The target is a CopG family transcriptional regulator from Actinomycetes.

Target sequence: MNRSEAPSPEQSRDQSAPAEGPGTRERVTVNLTAKGAAALSELMRLTGDTKTDVINRALGVYAYLETVEQEGGKVYVREQDGADLERVRFL

Starting minibinder: MSIDIDFGLPMSIPNLTALINILQTIINEHEENFAESKSKKERKQIRKDLRDPRRARRLAKRELAKAKAAS

Here is the predicted structure of the unmutated complex.
Amino acid sequence: MNRSEAPSPEQSRDQSAPAEGPGTRERVTVNLTAKGAAALSELMRLTGDTKTDVINRALGVYAYLETVEQEGGKVYVREQDGADLERVRFL
Amino acid sequence: MSIDIDFGLPMSIPNLTALINILQTIINEHEENFAESKSKKERKQIRKDLRDPRRARRLAKRELAKAKAAS
Repeated sequence: MNRSEAPSPEQSRDQSAPAEGPGTRERVTVNLTAKGAAALSELMRLTGDTKTDVINRALGVYAYLETVEQEGGKVYVREQDGADLERVRFL
Repeated sequence: MSIDIDFGLPMSIPNLTALINILQTIINEHEENFAESKSKKERKQIRKDLRDPRRARRLAKRELAKAKAAS
């Protein structure tokens, strides 16, 4: 039971006293719509990555962009060389 | 096709926020399909498909509140 995934804390102690018992953590399986499933399948095809790797990468990308927005930044995209920048909104 | 979310793994505040937004998008897509569906059988299935992402969103919001309180 390893809960020491906190980034670089000095004390990566396992919190076993009193530790949560097994099963206090929860896993949830979420069905995608056909639209979402198609997007995930296409990313797997384009990257050659497994489903889990695609999801983890997408979450990491979104978390970075969310951090930029929360710190007062703005996200822009140029969809191809020569195109104008367009503001990206998360909602 | 489905995604699996393990709340036993530690997640940062930005990761939890991103997860909540992703779950909200999934919920919105199911709700749009529900509103446009003309099949009672399909709507019943969509209601079932909404249970887990709504639950995951509640759990993620709880974890986010805990992470913010600890920061």

All structures and outcomes here are computed, with each predicted complex judged at its interface, and none is measured.

## Trial 1: Ser2Arg

The first replacement is Ser2Arg, in the binder's N-terminal strand, where the serine's backbone hydrogen-bonds to target Lys51. The predicted call is that binding is sharply down.

The variant has no reliable placement on the target. A long, positive side chain may be unwelcome so near a lysine, or may simply lack room. The starting design remains the running best.

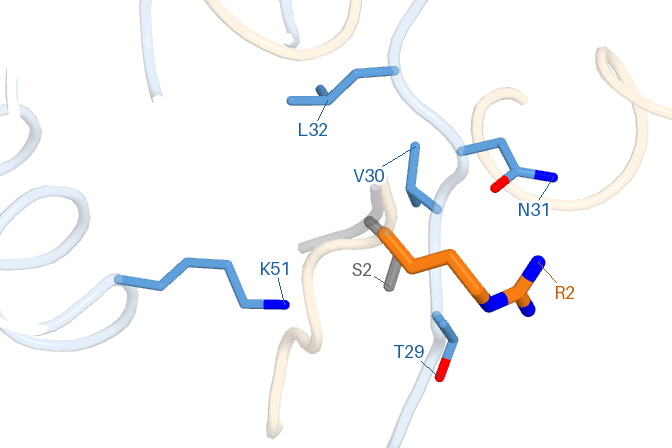
Ser2Arg near target Asn31 and Lys51, with the old side chain in gray, the new one in orange and target residues in blue. In every panel, a dashed line is a polar contact in that particular model; the description keeps to bonds found in a majority of the models.

## Trial 2: Ile3Leu, Asp6Asn, Phe7Met

Binder Ile3 pairs its backbone with target Val30 and nestles among Val30, Leu32 and Ile55. Binder Asp6 forms a salt bridge with target Arg27, while Phe7 pairs with target Glu26 and leans on it and Val28. The computed verdict on Ile3Leu, Asp6Asn and Phe7Met is strongly detrimental.

The backbone bonds survive, but the salt bridge goes, as do side-chain contacts with target Val30 and Glu26. The binder's first helix gains a contact with target Leu59 but loosens at Tyr62, Ala63 and Glu66. Conservative replacements can apparently add up, though none can be singled out here.

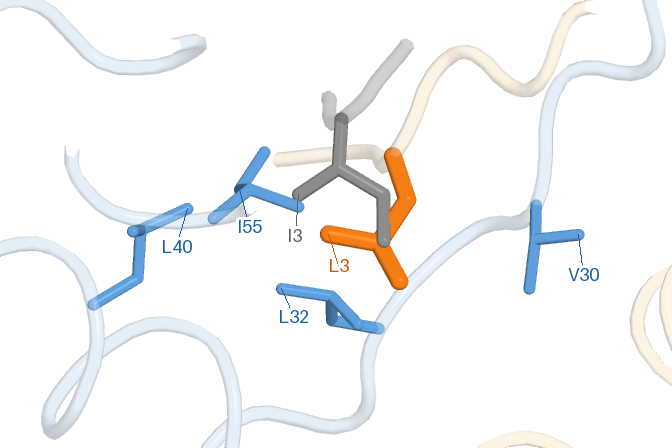
Ile3Leu among target Val30, Leu32, Leu40 and Ile55.

## Trial 3: Pro53Ala

Pro53Ala changes a residue in the binder's second helix that rests against target Val30. For binding to the target, it is predicted to be beneficial.

Alanine only grazes Val30, but binder Leu23 now reaches that valine and Asp49 settles against target Asn31, while Asp52 leaves target Val28. A small, helix-friendly residue probably lets its neighbors fit more closely around the target's strand. This variant becomes the running best.

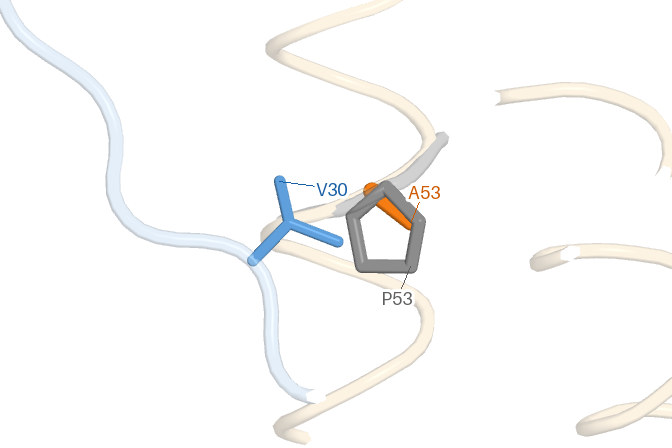
Pro53Ala beside target Val30.

## Trial 4: Ile5Lys, Asp6Arg, Gly8Gln

Binder Ile5 shares backbone hydrogen bonds with target Val28, Asp6 lies against target Arg27, and Gly8 brushes target Arg25 and Glu26. The modelled outcome of Ile5Lys, Asp6Arg and Gly8Gln is a large loss of binding.

No dependable complex emerges. Two positive side chains arriving near target Arg27 could be repelled, although the three changes cannot be separated.

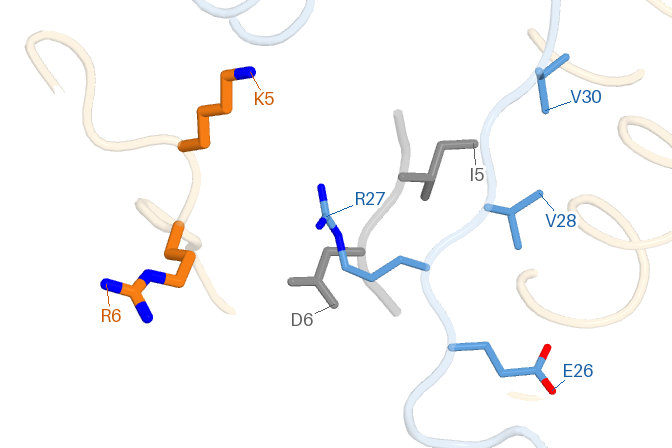
Asp6Arg and Ile5Lys, overlaid on the earlier pose, beside target Glu26, Arg27, Val28 and Val30.

## Trial 5: Ala56Asn

Ala56, in the binder's second helix, touches target Val28. With Ala56Asn applied, predicted binding is greatly reduced.

The binder's position becomes uncertain. Asparagine is larger, more polar and less suited to a helix than alanine, so it probably fits poorly against the valine. The alanine stays.

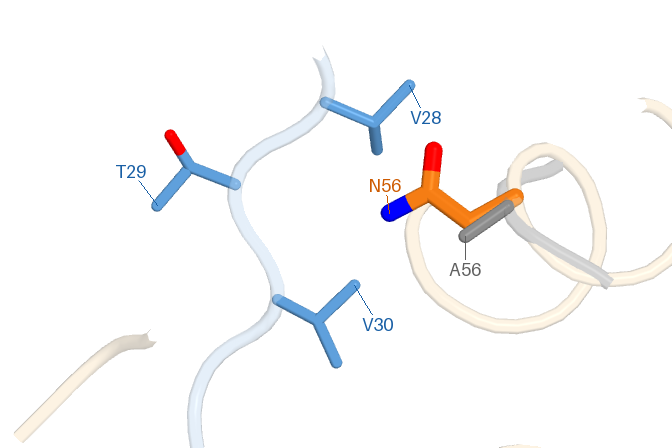
Ala56Asn, superimposed on the earlier pose, near target Val28, Thr29 and Val30.

## Trial 6: Met1Thr, Ser2Val, Glu29Ser

Binder Met1 pairs with the backbone of target Leu32 and reaches Ala37, Leu40 and Lys51. Binder Ser2 contacts target Asn31 and Lys51, and Glu29 hydrogen-bonds to target Thr33. As a result of Met1Thr, Ser2Val and Glu29Ser, much of the predicted affinity is lost.

The model cannot place this variant with any certainty. Threonine and serine may be too short to replace the methionine and glutamate, but the valine could also contribute.

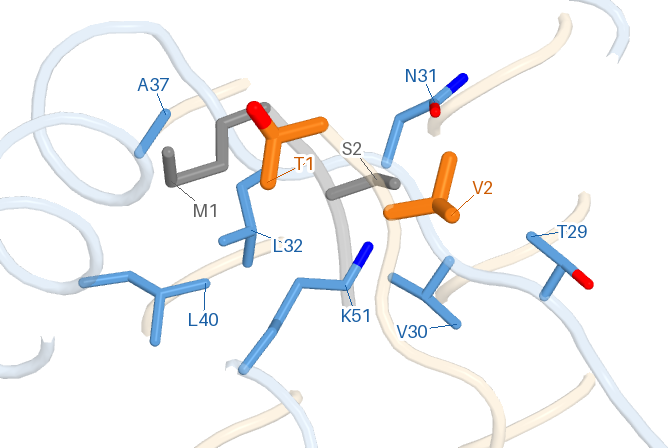
Met1Thr and Ser2Val near target Asn31, Leu32, Ala37, Leu40 and Lys51.

## Trial 7: Asn15Ile, Asn21Lys, Leu59Arg

In the binder's first helix, Asn15 skims target Leu59 and Ala63, and Asn21 sits against target Tyr62. The binder's own Leu59, in its second helix, touches target Glu26. For Asn15Ile, Asn21Lys and Leu59Arg, the call is that predicted binding is up.

Ile15 makes hydrophobic contact with target Leu59 and Ala63. Lys21 lies along target Tyr62 and forms a salt bridge with Glu66, and Arg59 forms another with target Glu26. Binder Phe7 and Ala56 each give up a contact. All three new residues complement their surroundings, so the credit goes to the set, which joins Ala53 in the running best.

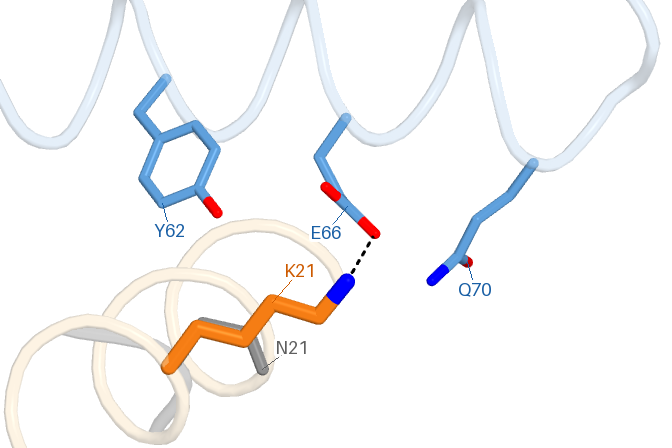
Asn21Lys beside target Tyr62, Glu66 and Gln70.

## Trial 8: Thr17Arg, Asp49Asn, Lys68Ile

Binder Thr17 touches target Glu66, Asp49 hydrogen-bonds to target Asn31, and Lys68 has no lasting partner on the target. The predicted verdict on Thr17Arg, Asp49Asn and Lys68Ile is that they are inconsequential.

Arg17 reaches target Gln70 instead, Asn49 keeps the hydrogen bond, and Ile68 stays clear. The bond to Asn31 seems not to need a charge. The running best is unchanged.

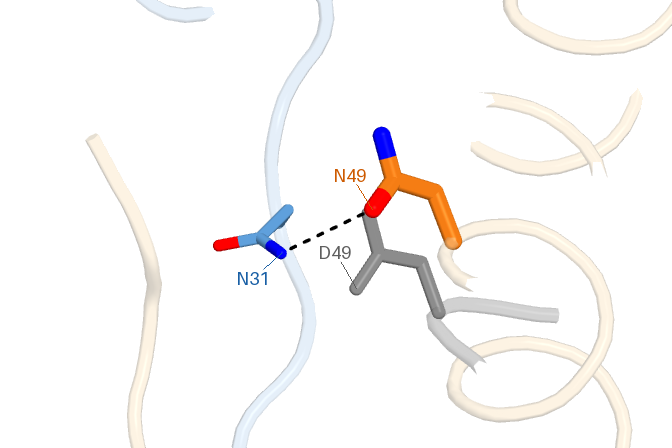
Asp49Asn next to target Asn31.

## Trial 9: Ile3Leu, Ala18Asn, Lys21Arg

Binder Ile3 meets target Val30, Leu32 and Ile55, Ala18 sits against target Tyr62 and Ala63, and Lys21 spans target Tyr62 and Glu66. For modelled binding, Ile3Leu, Ala18Asn and Lys21Arg are highly detrimental.

No trustworthy arrangement is found. Arginine preserves the charge at position 21, so suspicion falls more on the reshaped residue 3 or on crowding by asparagine, without settling on either.

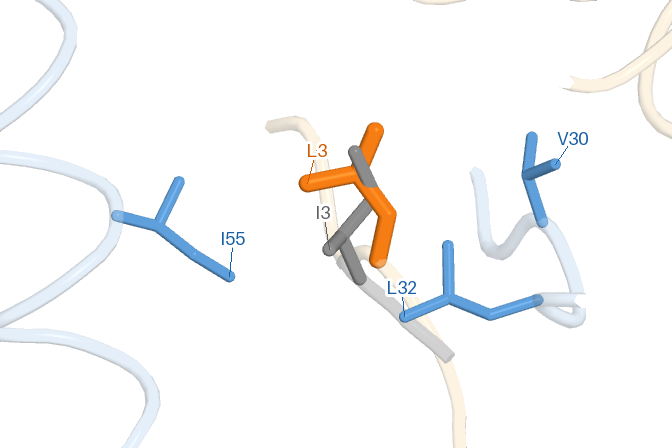
Ile3Leu with target Val30, Leu32 and Ile55.

## Trial 10: Ile3His, Ile5Met, Phe7Arg

Binder Ile3, Ile5 and Phe7 pair with the backbones of target Val30, Val28 and Glu26, respectively. The outcome of Ile3His, Ile5Met and Phe7Arg for engagement of the target is a steep predicted loss.

The complex is no longer well defined. Branched isoleucines favor strand geometry, and removing both while making positions 3 and 7 polar plausibly undermines the pairing.

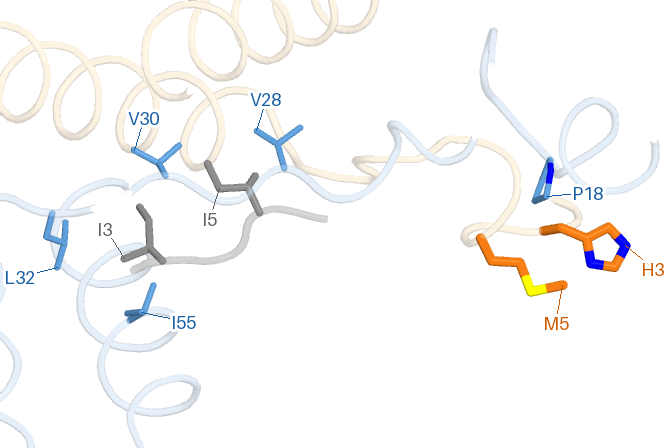
Ile3His and Ile5Met, laid over the earlier pose, near target Val28, Val30, Leu32 and Ile55.

## Trial 11: Asp4Glu, Ile5Pro, Thr17Asp

Binder Asp4 hydrogen-bonds to target Thr29, Ile5 pairs with target Val28, and Thr17 touches target Glu66. With Asp4Glu, Ile5Pro and Thr17Asp applied, binding is expected to be much reduced.

The prediction gives no settled binding mode. Proline lacks the backbone NH that strand pairing uses, and Asp17 would bring a negative charge near Glu66. Either could be responsible, and the effect of Glu4 is unknown.

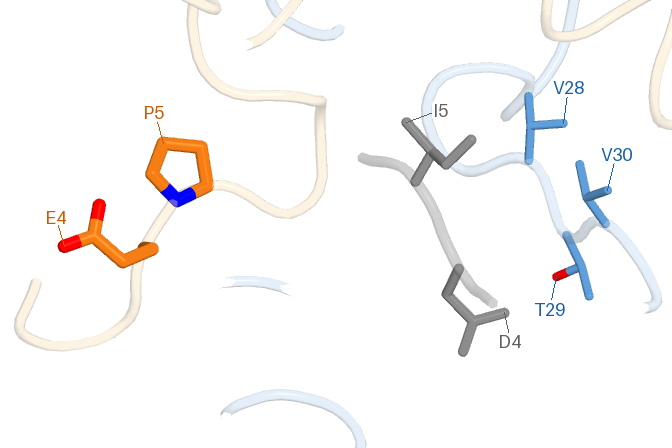
Asp4Glu and Ile5Pro, overlaid on the earlier pose, along target Val28, Thr29 and Val30.

## Trial 12: Ala53Phe

Binder Ala53 makes only glancing contact with target Val30. As a result of Ala53Phe, predicted affinity falls steeply.

The ring touches target Val30 and Asn31, and binder Ile3 regains Val30. However, binder Leu23 loses that valine, Ser2 loses target Asn31 and Pro14 loses target Ala63. Since alanine does better than both proline and phenylalanine, this position probably serves best by leaving room for its neighbors.

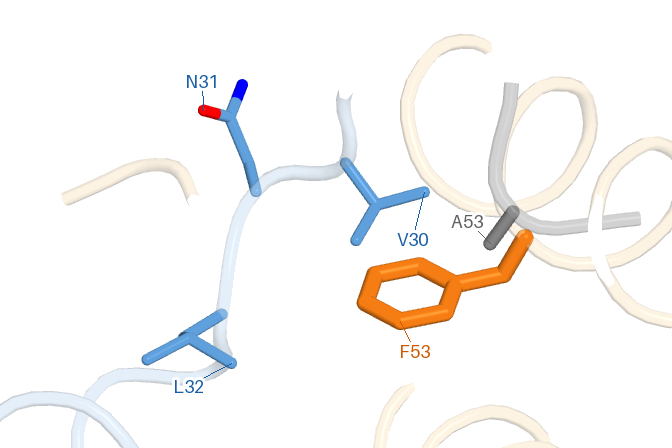
Ala53Phe beside target Val30, Asn31 and Leu32.

## Trial 13: Phe7Lys, Leu23Val, Asn33His

Binder Phe7 contacts target Glu26 and Val28, Leu23 rests on target Val30, and Asn33 just reaches target Thr33. The computed call for Phe7Lys, Leu23Val and Asn33His is that binding is far down.

Lys7 loses the backbone pairing and sits near the like-charged target Arg25, while Val23 and His33 make no consistent contact. Repulsion and poorer cover of the target's two valines are both plausible causes.

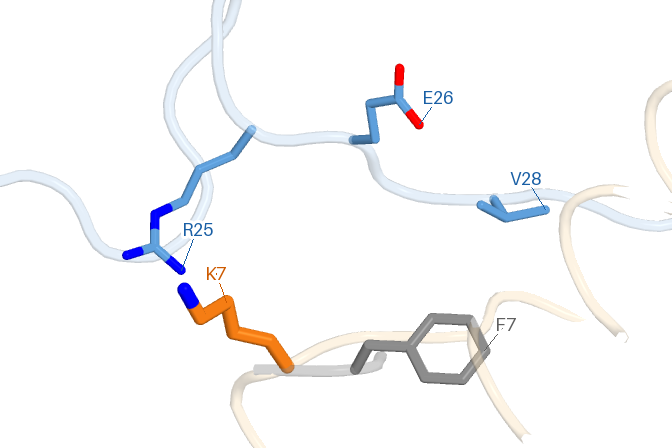
Phe7Lys near target Arg25, Glu26 and Val28.

## Trial 14: Ile3Met, Phe7His, Arg59Lys

The side chain of binder Ile3 touches target Leu32 and Ile55, Phe7 covers target Val28, and Arg59 forms a salt bridge with target Glu26. The modelled verdict on Ile3Met, Phe7His and Arg59Lys is severely detrimental.

The backbone bonds and that salt bridge persist, but Met3 misses Leu32 and His7 trades Val28 for Glu26. Binder Met1 and Ala56 pick up contacts with Leu32 and Val28, while Ser2 and Asp6 each lose one. Strand pairing alone seems insufficient without well-fitting side chains.

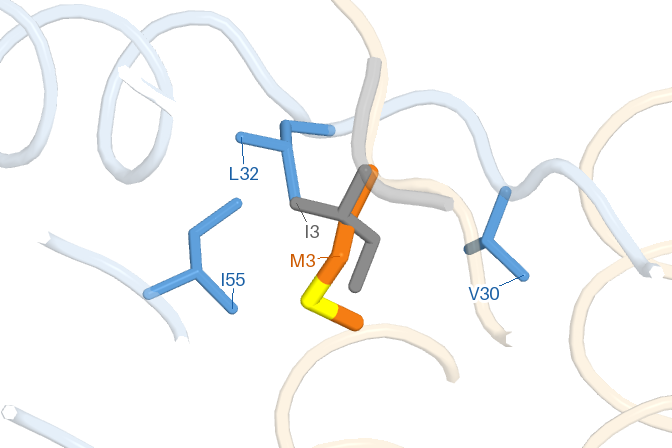
Ile3Met among target Val30, Leu32 and Ile55.

## Trial 15: Ala18Leu

Ala18, in the binder's first helix, faces target Tyr62 and Ala63. For binding to the target, Ala18Leu is predicted to be very detrimental.

The variant cannot be positioned reliably. The helices probably approach too closely here for a larger residue, whether hydrophobic like leucine or polar like the asparagine in trial 9.

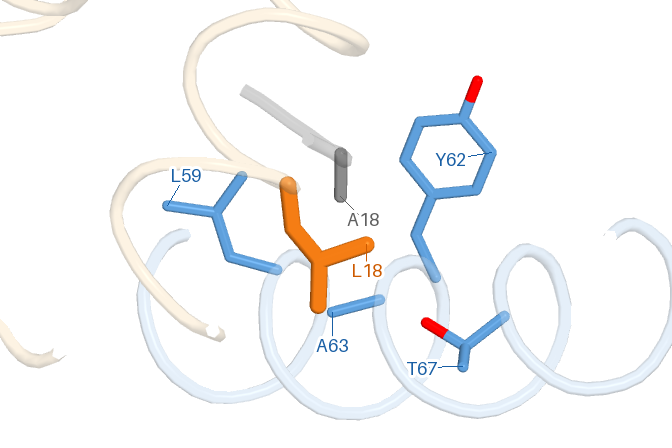
Ala18Leu facing target Leu59, Tyr62, Ala63 and Thr67.

## Trial 16: Ile5Lys

Ile5Lys now appears alone, at the binder residue whose backbone pairs with target Val28. The computed outcome is a major loss of binding.

Again there is no convincing complex, so this replacement could by itself account for trial 4. Lysine can still form backbone bonds, which suggests that isoleucine's hydrophobic, branched side chain helps hold the strand in place.

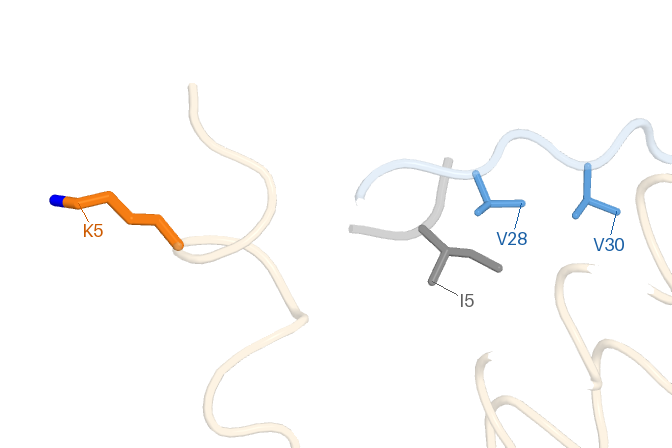
Ile5Lys, superimposed on the earlier pose, near target Val28 and Val30.

## Trial 17: Ile15Glu, Asp49Asn, Arg59Leu

Binder Ile15 touches target Leu59 and Ala63, Asp49 bonds to target Asn31, and Arg59 pairs with the charge of target Glu26. With Ile15Glu, Asp49Asn and Arg59Leu applied, predicted binding is roughly maintained.

Glu15 retains only Ala63, Asn49 keeps its bond, and binder Leu59 gives up the salt bridge. Binder Ala56 returns to target Val28, perhaps compensating. Two of trial 7's replacements thus look dispensable in this setting, which hints at Lys21's value without proving it. The running best stays.

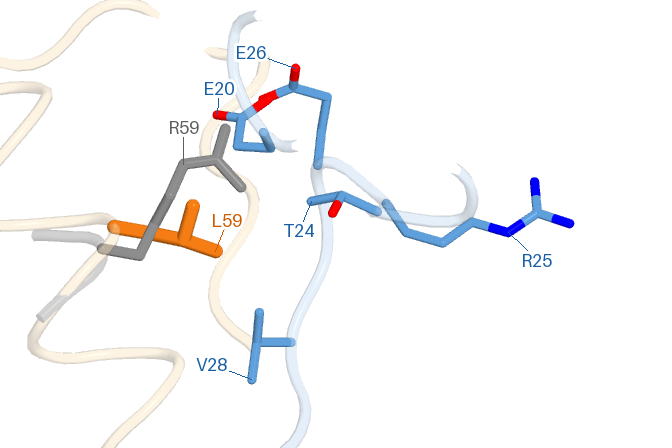
Arg59Leu near target Glu20, Thr24, Arg25, Glu26 and Val28.

## Trial 18: Ile3Gln

Binder Ile3 pairs with target Val30 and tucks against Leu32 and Ile55. As a result of Ile3Gln, a great deal of the expected affinity is lost.

The binder shifts. Gln3 pairs with target Leu32, touches Ala37 and hydrogen-bonds to Ser41, while binder Met1 loses its hold on all of Leu32, Ala37 and Leu40. Isoleucine probably keeps the two strands aligned by filling a hydrophobic spot that does not suit glutamine.

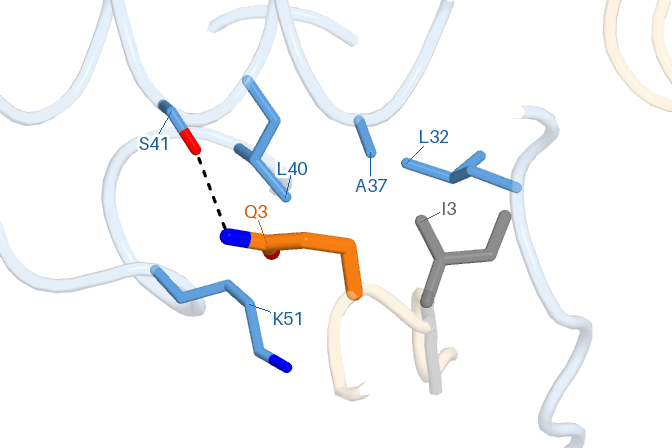
Ile3Gln, with the old binder overlaid on the new pose, near target Leu32, Ala37, Leu40, Ser41 and Lys51.

## What the predictions favor

The best design overall comes from trial 7 and carries Asn15Ile, Asn21Lys, Pro53Ala and Leu59Arg. It is predicted to bind far better than the start, with a confidently modelled interface.

Final sequence: MSIDIDFGLPMSIPILTALIKILQTIINEHEENFAESKSKKERKQIRKDLRDARRARRRAKRELAKAKAAS

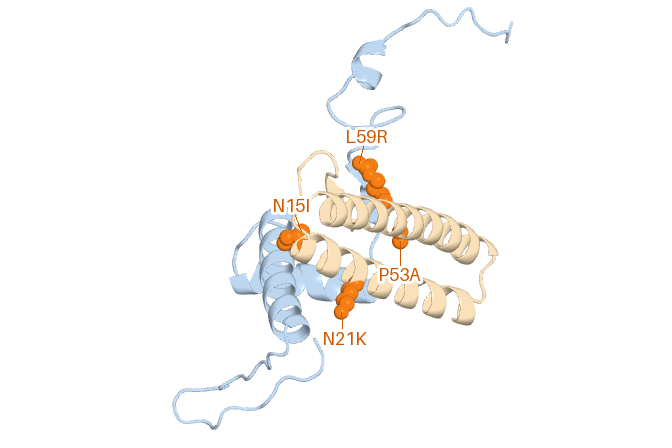
The final complex, with the target in pale blue, the binder in pale orange and the side chains that differ from the start as orange spheres.

The predictions favor a binder whose first seven residues run along target Glu26 through Leu32, joined by backbone hydrogen bonds. The alternating hydrophobic residues Met1, Ile3, Ile5 and Phe7 appear central, with the clearest evidence for the two isoleucines. Between them, Ser2, Asp4 and Asp6 meet target Lys51, Thr29 and Arg27.

On the binder's helices, the predictions prefer alanine at the close approaches of positions 18, 53 and 56. Leu23 and Ile26 cover target Val30, and Glu29 and His30 supply hydrogen bonds near target Thr33. Lysine at 21 suits target Tyr62 and Glu66, position 49 accepts aspartate or asparagine, and positions 15, 17 and 59 appear more forgiving.

The changes to avoid, by these predictions, are polar residues at binder positions 3 and 5, proline within the strand, added positive charge near target Arg25, Arg27 or Lys51, and larger side chains in place of those three alanines.